# A minibinder against an XRE-family helix-turn-helix regulator

The target was a DNA-binding transcriptional regulator (XRE-family HTH domain) from Methylomagnum ishizawai.

Target sequence: MFFADGWHARLREERERLGHSQPIFGGFGGVKKQTQIAYEQGKSSPDIEYLQAIEKVGADIFYILTGARMQPQTPAPAPPPPTEEEYSQQEKVIVAKLRMLDPEERDEIEDLVEKVEQAKTARVKVIRRFRKAS

Starting binder: SDDSEDEEEEAERQMRELMKLFRFLGEVLLRQYRAQMAQAKAQGGPDSEEERREIEERFEQAKRQFLRLFEENYERIQRKMERARRAAQ

Computed backbone of the complex, before any changes:
Amino acid sequence: MFFADGWHARLREERERLGHSQPIFGGFGGVKKQTQIAYEQGKSSPDIEYLQAIEKVGADIFYILTGARMQPQTPAPAPPPPTEEEYSQQEKVIVAKLRMLDPEERDEIEDLVEKVEQAKTARVKVIRRFRKAS
Amino acid sequence: SDDSEDEEEEAERQMRELMKLFRFLGEVLLRQYRAQMAQAKAQGGPDSEEERREIEERFEQAKRQFLRLFEENYERIQRKMERARRAAQ
Repeated sequence: MFFADGWHARLREERERLGHSQPIFGGFGGVKKQTQIAYEQGKSSPDIEYLQAIEKVGADIFYILTGARMQPQTPAPAPPPPTEEEYSQQEKVIVAKLRMLDPEERDEIEDLVEKVEQAKTARVKVIRRFRKAS
Repeated sequence: SDDSEDEEEEAERQMRELMKLFRFLGEVLLRQYRAQMAQAKAQGGPDSEEERREIEERFEQAKRQFLRLFEENYERIQRKMERARRAAQ
């Protein structure tokens, strides 16, 4: 199982937030009611096709799988973010460990990490523009 | 032995599934970040800058959780694969 602890409870939480019954929500994910119940009890794990399907109807699969949410539902936790250097070191460690993978699979993950870094850089450029215009 | 080969094949399959899942999960994260930033940018002014800073903080936390979860699973599968390879010697 690849999911962070509590994923099944977060799946139930998301279904309830979206206002769907288990058979209706399971149907969006391409599964029967009993399968949806088993997922929410943590008795079996959903596959990627199910996750893709429920994501299309508004479920926050990143939150379900990791426990981290981008939506502003509660105030941000108090701890300061890591420095730019600390963050880069964590990413370098991940890249180094990926070297043991099939080269194609390694390249896909490395590209994803690069895209995340590029999105962060673009965000900084936008903030700098607004400060200059003011 | 056949048992060692079966374990190595299962670990390799799990590694492929891990890559597939986390590629998709990362794409979801990026879409969420971009959507929230676009909405915050459209507002403009000091309220927009405060909101963008909050989005940045949540994104950094989410990226750390993404990478930590990936690393935990990768190392577990990698150790399983290495054990199977050594047992086959």

All structures and binding outcomes here were computed predictions, not measurements.

## Step 1: Q14Y and E17K

In the binder's first helix, Gln14 grazed the target's Phe2 and Glu17 packed against it. With Q14Y and E17K, predicted affinity was essentially unchanged, and the starting design remained the incumbent, the best so far. The pose shifted, and both new side chains brushed target Met1. Binder Leu18 and Leu21 also traded Phe2 for Met1, so one hydrophobic partner may have stood in for another.

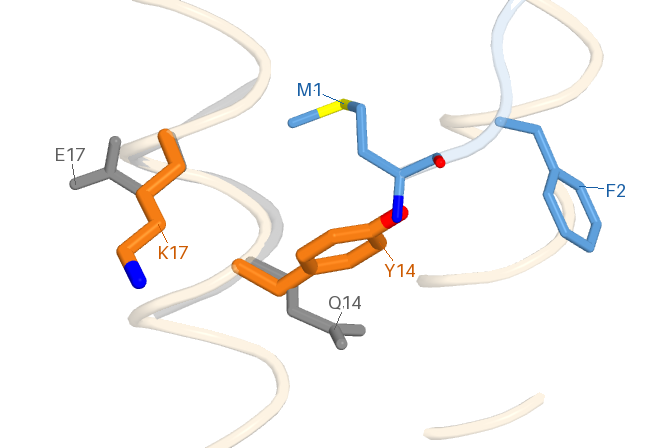
Q14Y and E17K near target Met1 and Phe2, with the old binder laid onto the new pose, old side chains gray, new ones orange and target residues blue. Here and below, any dashes link polar atoms that lie close in one sampled model; the description keeps to bonds found in a majority of the models.

## Step 2: I55M and L69A

In the second helix, Ile55 lightly touched target Met70, while Leu69 packed on target Ala4 and Thr66. Together, I55M and L69A were predicted to weaken binding greatly and were discarded. In a shifted pose, Met55 had no steady partner and Ala69 met target Phe2 instead. Shortening the leucine plausibly removed support between the target's N-terminal loop and a nearby helix.

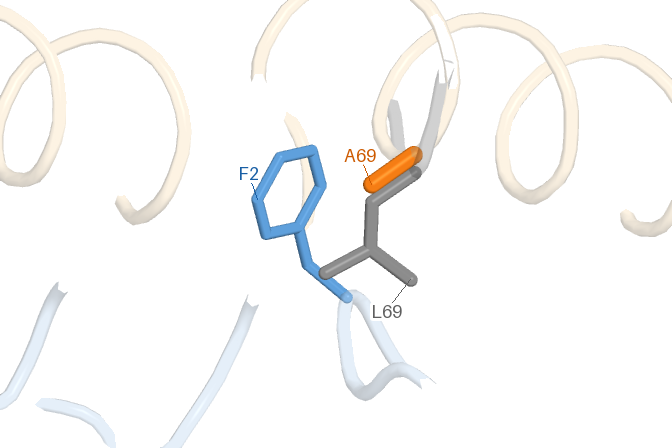
L69A beside target Phe2, with the old binder laid onto the new pose.

## Step 3: F24Y and F66R

The binder's Phe24 lay against target Ile48, Leu51, Gln52, Glu55 and Ile61, and its Phe66 against target Phe62 and Leu112. The design with F24Y and F66R was superior by the score and became the incumbent.

The pose shifted. Tyr24 kept much of the ring's packing and added hydrogen bonds to target Glu55 and the Leu51 backbone, suiting a hydrophobic site with a polar rim. Arg66 retained Phe62 but not Leu112. Either substitution, or the new pose, could have supplied the gain.

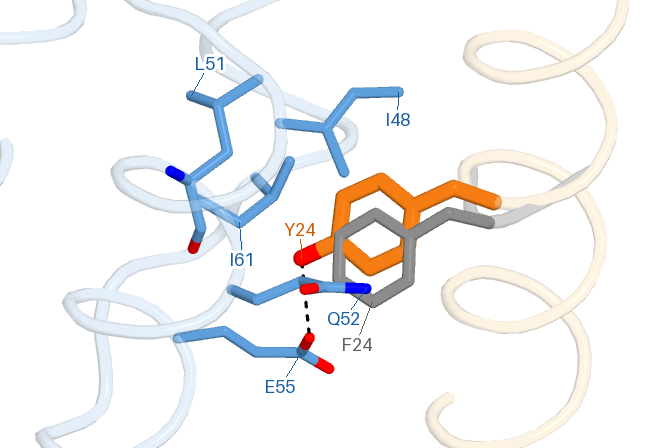
F24Y among target Ile48, Leu51, Gln52, Glu55 and Ile61.

## Step 4: Q36A, A62N, Q65I and Y74H

Binder Gln36 packed on target Met70 and Gln71 and hydrogen-bonded to the Met70 backbone. Binder Ala62 rested on target Phe62, binder Gln65 met target Thr66 and Ala68, and Tyr74 by now had no steady contact. Predicted affinity was higher with Q36A, A62N, Q65I and Y74H, and all four were carried forward.

Asn62 kept Phe62 and added a hydrogen bond to the backbone of target Arg69. Ala36 retained only Gln71, Ile65 made glancing contacts, and His74 stayed free. An amide suits exposed loop backbone, so Asn62 may have helped, though it was never tested alone.

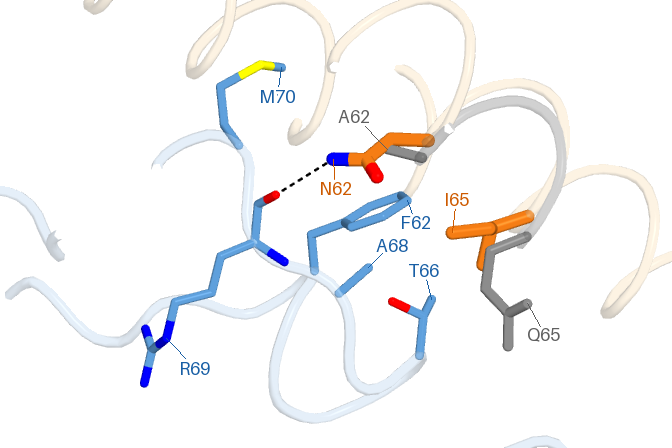
A62N and Q65I near target Phe62, Thr66, Ala68, Arg69 and Met70.

## Step 5: E12R and E27D

Neither Glu12 nor Glu27, in the binder's first helix, steadily touched the target. E12R and E27D left the score about level, and the incumbent stood. The new side chains also lacked partners, probably explaining why even a charge reversal mattered little.

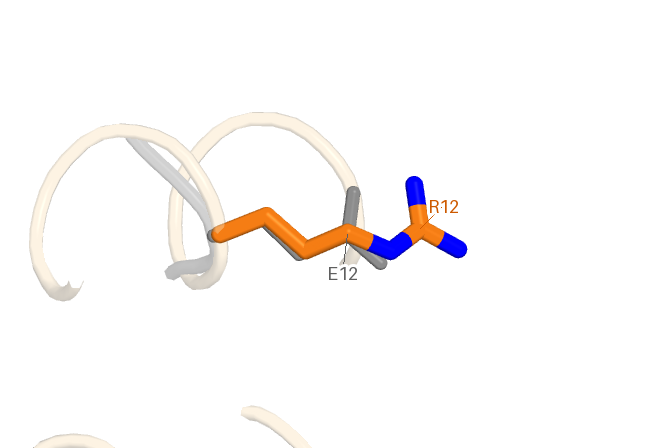
E12R, with no target residue close enough to draw.

## Step 6: E17K, K20H, L25E and L29V

Along the first helix, Glu17 packed on target Phe2, Lys20 on Ile48, Leu25 on Phe62 and Leu65, and Leu29 on Phe62 and Met70. Combining E17K, K20H, L25E and L29V made predicted affinity much lower, and the set was dropped.

Lys17 kept its contact, but His20 only skimmed Ile48, Glu25 lost Phe62, and Val29 lost Met70. A carboxylate against a hydrophobic surface is costly to desolvate, making Glu25 a likely contributor alongside the shorter Val29.

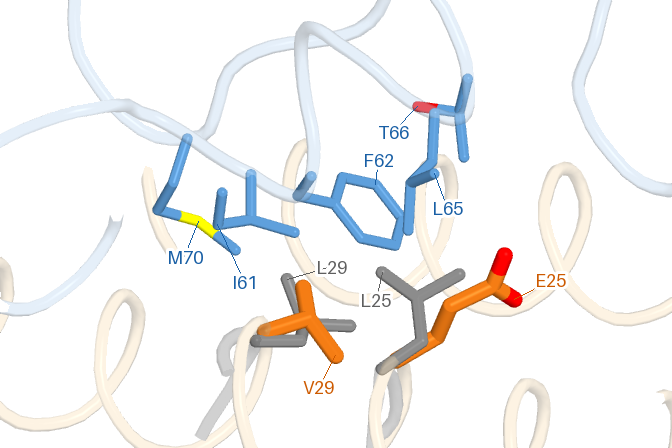
L25E and L29V facing target Ile61, Phe62, Leu65, Thr66 and Met70.

## Step 7: E54A and A88R

Glu54 and Ala88, in the binder's second helix, had no lasting target contacts. E54A with A88R was predicted to leave binding much as it was, so the incumbent was kept. Neither replacement engaged the target, suggesting that both positions lay outside the interface.

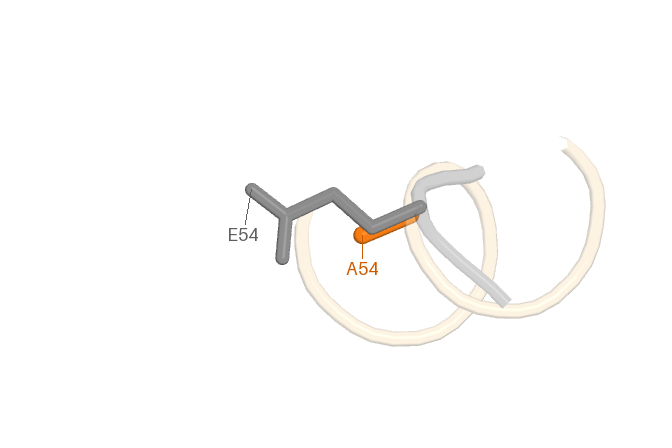
E54A, with no target residue within drawing range.

## Step 8: L21W, V28Y, R31Y and I55N

Binder Leu21 packed on target Phe2, Phe3, Ile48 and Leu65, and Val28 on target Ile61. Binder Arg31 formed a salt bridge with target Glu55, while binder Ile55 grazed target Met70 and Gln71. The variant carrying L21W, V28Y, R31Y and I55N was far inferior by the score and was set aside.

Trp21 additionally reached target Asp47 and Leu51, Tyr28 hydrogen-bonded to the backbone of target Ala59 and Ile61, and Asn55 bonded to Gln71. However, Tyr31 could not preserve the salt bridge, and binder Tyr24 lost Leu51. The bulky rings may have crowded an already fitted surface, despite their added contacts.

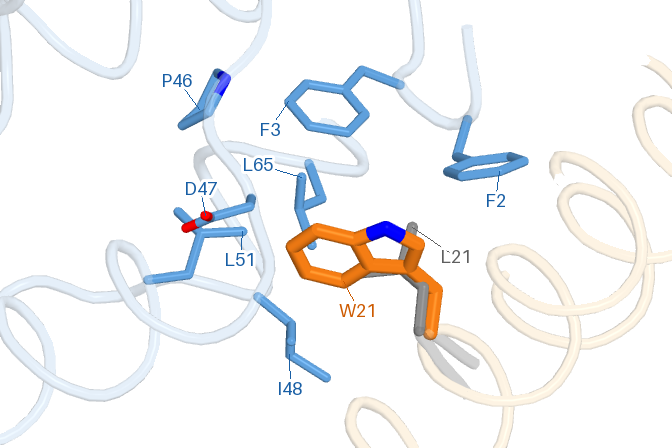
L21W among target Phe2, Phe3, Asp47, Ile48, Leu51 and Leu65.

## Step 9: F22M, Y24N, N62A and R76F

Binder Tyr24 occupied the site around target Leu51, and Asn62 bonded to the target's Arg69 backbone. Binder Phe22 brushed target Phe2, and Arg76 brushed Met1 and Phe2. F22M, Y24N, N62A and R76F were jointly predicted to weaken binding sharply, and none was retained.

Asn24 made only faint contacts, Ala62 lacked the backbone bond, and Met22 disengaged. Phe76 packed on Phe2, which binder Glu17, Leu18 and Leu21 no longer held. Leaving the site at position 24 underfilled probably accounted for part of the decline.

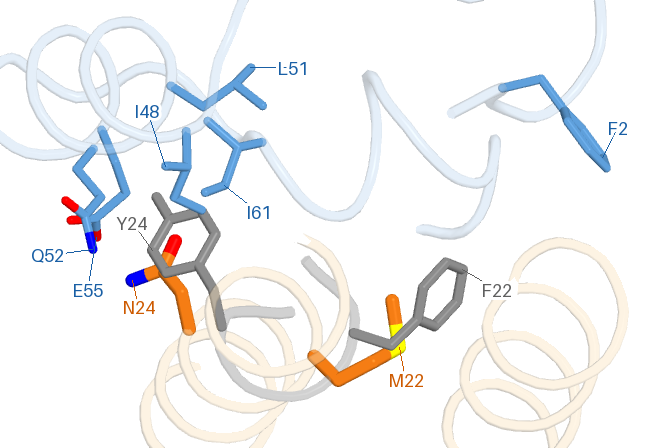
Y24N and F22M with target Phe2, Ile48, Leu51, Gln52, Glu55 and Ile61.

## Step 10: Q14V, R31T, R58E and I77T

Binder Gln14 grazed target Phe2, and Ile77 packed on it. Binder Arg31 paired with target Glu55, while Arg58 packed on target Met70 and bonded to its backbone. After Q14V, R31T, R58E and I77T, predicted affinity fell steeply and the incumbent stayed.

The pose moved, leaving Val14, Thr31 and Thr77 without steady partners. Glu58 still touched Met70 but lost the hydrogen bond, as expected if arginine had been donating to a carbonyl. Binder Asn62 lost its backbone bond too, so the cost was probably shared among several sites.

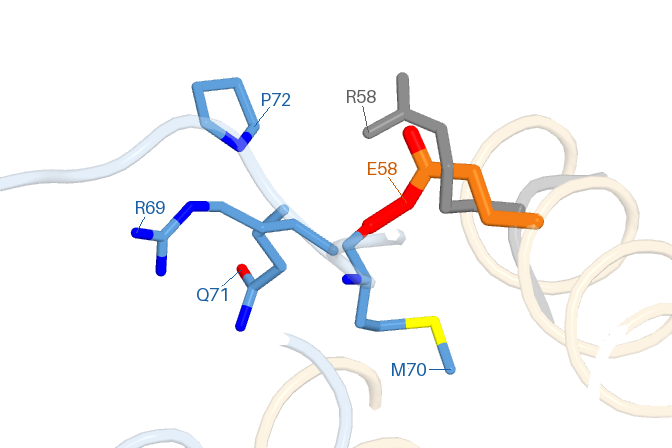
R58E beside target Arg69, Met70, Gln71 and Pro72.

## Step 11: D2L and Q61E

Asp2, in the binder's N-terminal loop, and Gln61, in its second helix, made no steady target contact. With D2L and Q61E the design was neither superior nor inferior by the score, and it was not adopted. Both new residues remained unengaged, consistent with the flat result.

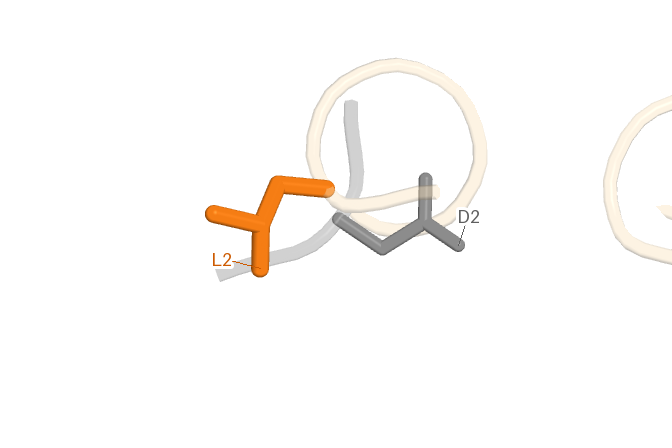
D2L, with no target residue near enough to show.

## Step 12: D2L and Q78E

D2L was next paired with Q78E, at another second-helix position lacking a regular target partner. Predicted affinity hardly moved, and the incumbent remained. Neither Leu2 nor Glu78 engaged the target, so their chemistry apparently had little to act on.

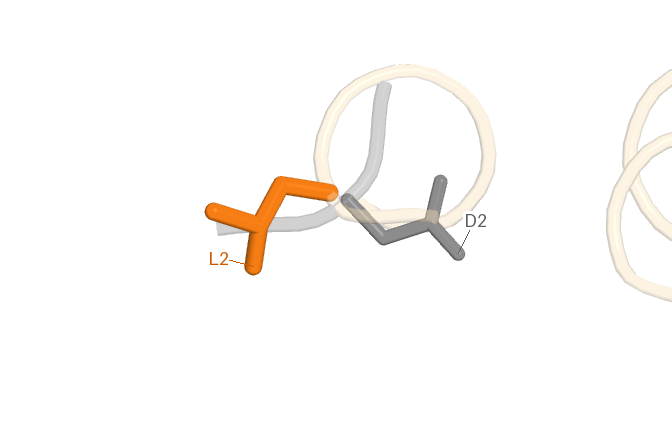
D2L in this pairing, with no target residue close enough to appear.

## Step 13: L25I and R31K

Binder Leu25 lay on target Phe62 and Leu65, and Arg31 paired with target Glu55. L25I and R31K gave comparable predicted affinity and did not displace the incumbent. Ile25 kept both partners and Lys31 kept the salt bridge, although binder Tyr24 lost Leu51. Preserving hydrophobic bulk at one position and positive charge at the other seemed sufficient.

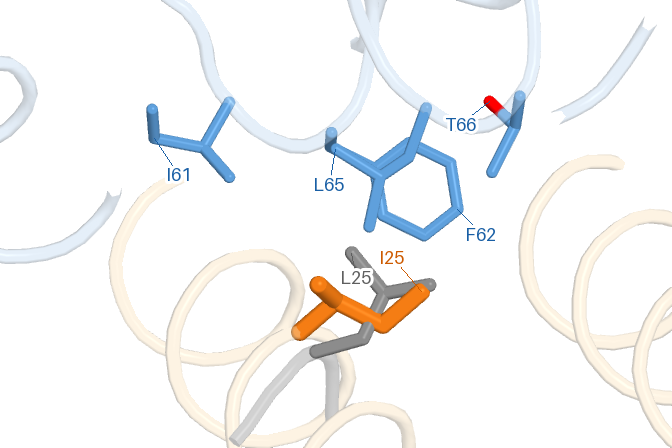
L25I against target Ile61, Phe62, Leu65 and Thr66.

## Step 14: L18F and L29D

Binder Leu18 packed on target Phe2, and Leu29 spanned target Phe62 and Met70. L18F with L29D was predicted to weaken binding severely, and the pair was discarded. Phe18 kept Phe2, though binder Glu17 lost it, and Asp29 touched only Phe62. The aspartate was the likelier cause, since it gave up Met70 and placed a charge beside an aromatic ring.

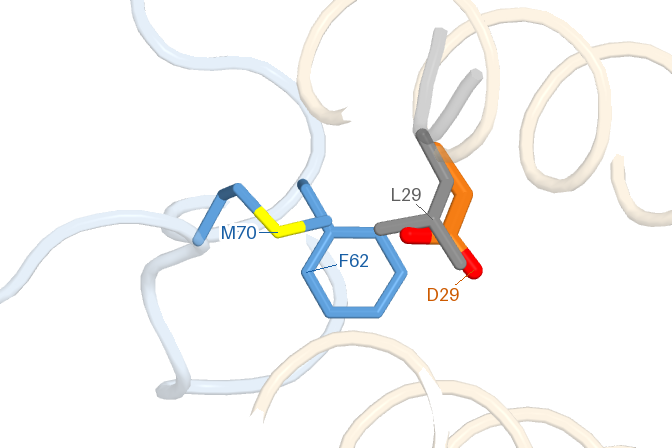
L29D near target Phe62 and Met70.

## Step 15: Q14W, F22M, L29T and I55M

Binder Gln14 and Phe22 skimmed target Phe2, Leu29 packed on target Phe62 and Met70, and Ile55 brushed target Met70 and Gln71. The combination of Q14W, F22M, L29T and I55M was inferior by the score and was not kept.

Trp14 remained peripheral, Met22 disengaged, and Met55 packed on Met70 and Gln71. Thr29 lost Met70, as valine and aspartate had, while binder Leu25 lost Phe62 and Val28 lost target Ile61. This pattern suggested that leucine's reach mattered at position 29.

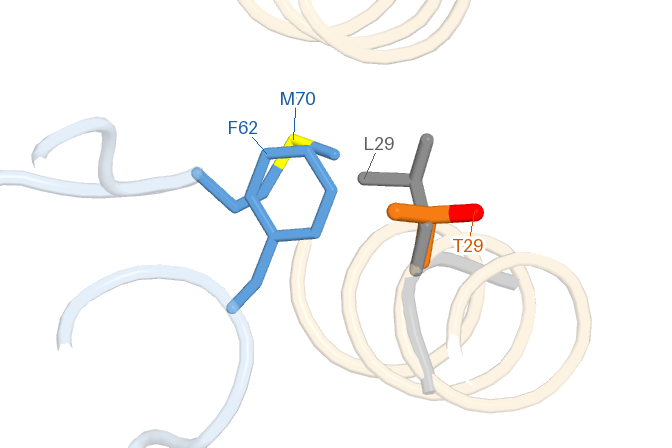
L29T beside target Phe62 and Met70.

## Step 16: E17Y, A36V, F59Y and L69I

Binder Glu17, Ala36, Phe59 and Leu69 packed on target Phe2, Gln71, Met70 and Ala4, respectively. E17Y, A36V, F59Y and L69I made little difference to predicted affinity, leaving the incumbent in place. Tyr17 added target Ile48, Val36 and Tyr59 kept their partners, and Ile69 exchanged Ala4 for target Thr66. The substitutions were probably tolerated because each position still supplied packing.

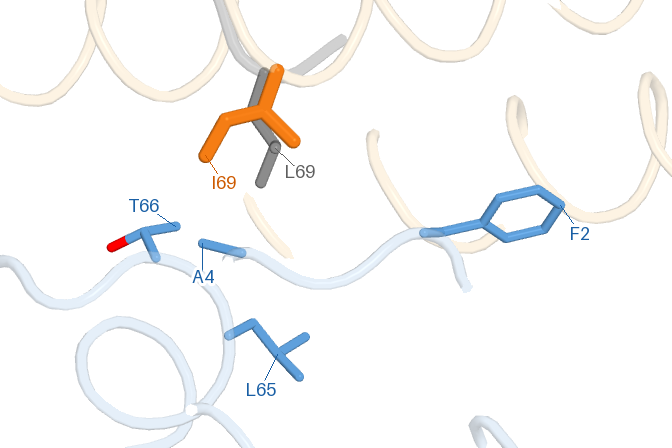
L69I near target Phe2, Ala4, Leu65 and Thr66.

## Step 17: Q32R, Y33Q, I55L and N73Y

Binder Gln32 hydrogen-bonded to target Asp60 and packed on Met70, which binder Tyr33 and Ile55 grazed. Binder Asn73 packed on target Phe2 and bonded to its backbone. Predicted affinity was far lower with Q32R, Y33Q, I55L and N73Y, so the incumbent was retained.

Arg32 formed a salt bridge with Asp60, and Tyr73 spread over target Met1 to Phe3, bonding to the backbone of Phe3 and Ala4. Meanwhile Gln33 and Leu55 disengaged, and binder Arg58 lost its bond to Met70. Loosening around that loop may have contributed, but the contacts did not clearly explain so large a decline.

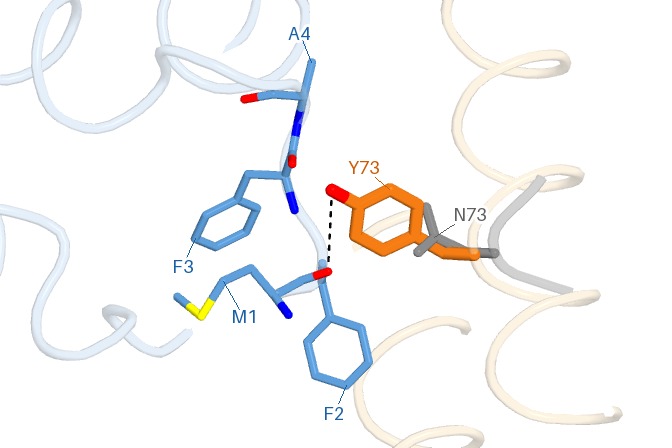
N73Y alongside target Met1, Phe2, Phe3 and Ala4.

## Step 18: E17K, L18M, Y24D and L69Y

Binder Glu17 and Leu18 rested on target Phe2, Tyr24 filled the site around target Leu51, and Leu69 touched target Ala4. The design bearing E17K, L18M, Y24D and L69Y was markedly inferior by the score and was dropped.

In a shifted pose, Lys17 and Met18 moved toward target Ile48, Tyr69 met target Phe2 and Leu65, and binder Leu21 lost Phe2 and Phe3. Asp24 held only a hydrogen bond to target Gln52. Like asparagine, it was probably too small and polar for this site.

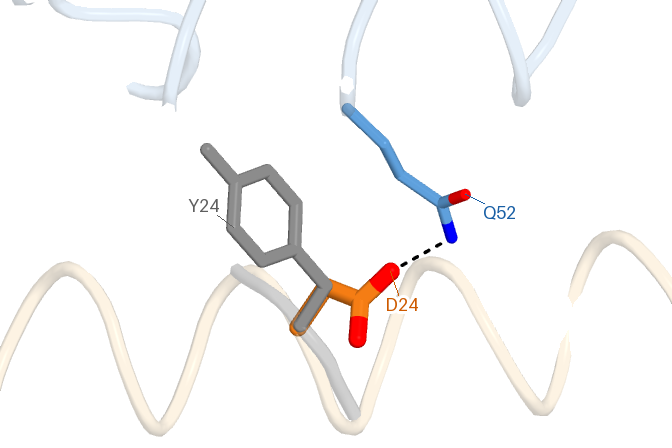
Y24D near target Gln52, with the old binder laid onto the new pose.

## Step 19: Y24L and R76A

Binder Tyr24 packed on target Ile48, Leu51, Gln52 and Ile61, with hydrogen bonds to Leu51 and Glu55, while Arg76 brushed target Met1 and Phe2. Y24L and R76A left predicted affinity roughly unchanged, and the incumbent stood.

Leu24 packed on Gln52 and Ile61 without either bond, and Ala76 met Phe2. Binder Leu25 gained Ile61 and Val28 gained Glu55, perhaps compensating. Hydrophobic bulk at position 24 thus appeared more important than the tyrosine's hydroxyl.

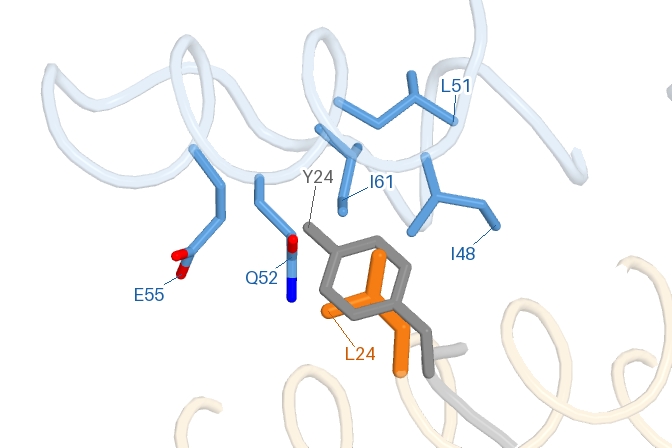
Y24L among target Ile48, Leu51, Gln52, Glu55 and Ile61.

## The best design

The best design came from step 4 and carried F24Y, Q36A, A62N, Q65I, F66R and Y74H. It was far superior to the start by the score, with a confidently predicted interface.

Final binder: SDDSEDEEEEAERQMRELMKLFRYLGEVLLRQYRAAMAQAKAQGGPDSEEERREIEERFEQNKRIRLRLFEENHERIQRKMERARRAAQ

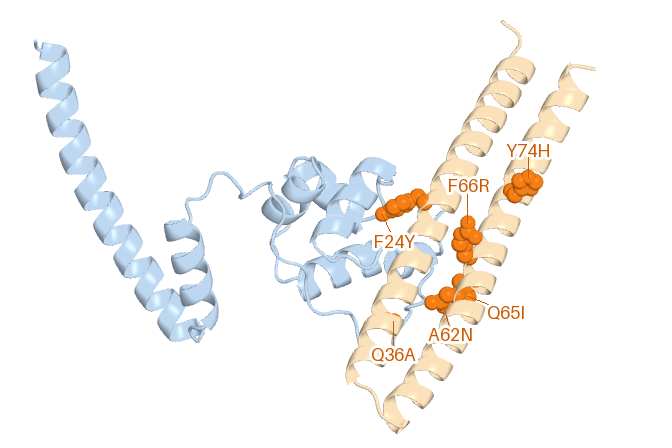
The whole final complex, with the target pale blue, the binder pale orange and side chains that differ from the start as orange spheres.

## What the predictions favored

The predictions favored a hydrophobic face on the binder's first helix. Leu21 covered target Phe2, Phe3, Ile48 and Leu65, Leu25 or isoleucine covered Phe62 and Leu65, Val28 met Ile61, and Leu29 reached both Phe62 and Met70. Position 24 suited tyrosine, with leucine tolerated. Binder Glu17, Leu18 and Ile77 packed on target Phe2, binder Phe59 lay on target Met70, and binder position 69 accepted leucine or isoleucine.

Polar partners bordered this core. The favored arrangement had arginine or lysine at binder position 31 for target Glu55, and Gln32 for target Asp60. Binder Arg58, Asn62 and Asn73 hydrogen-bonded to the loop backbone at target Met70, Arg69 and Phe2, respectively.

The predictions argued against small polar residues at binder position 24, acids at 25 or 29, shorter side chains at 29, several added rings around the core, and stripping away the bordering polar bonds. These substitutions came in groups, so their individual costs remained inferences. Changes away from the interface did little, and extra contacts alone did not ensure higher predicted affinity.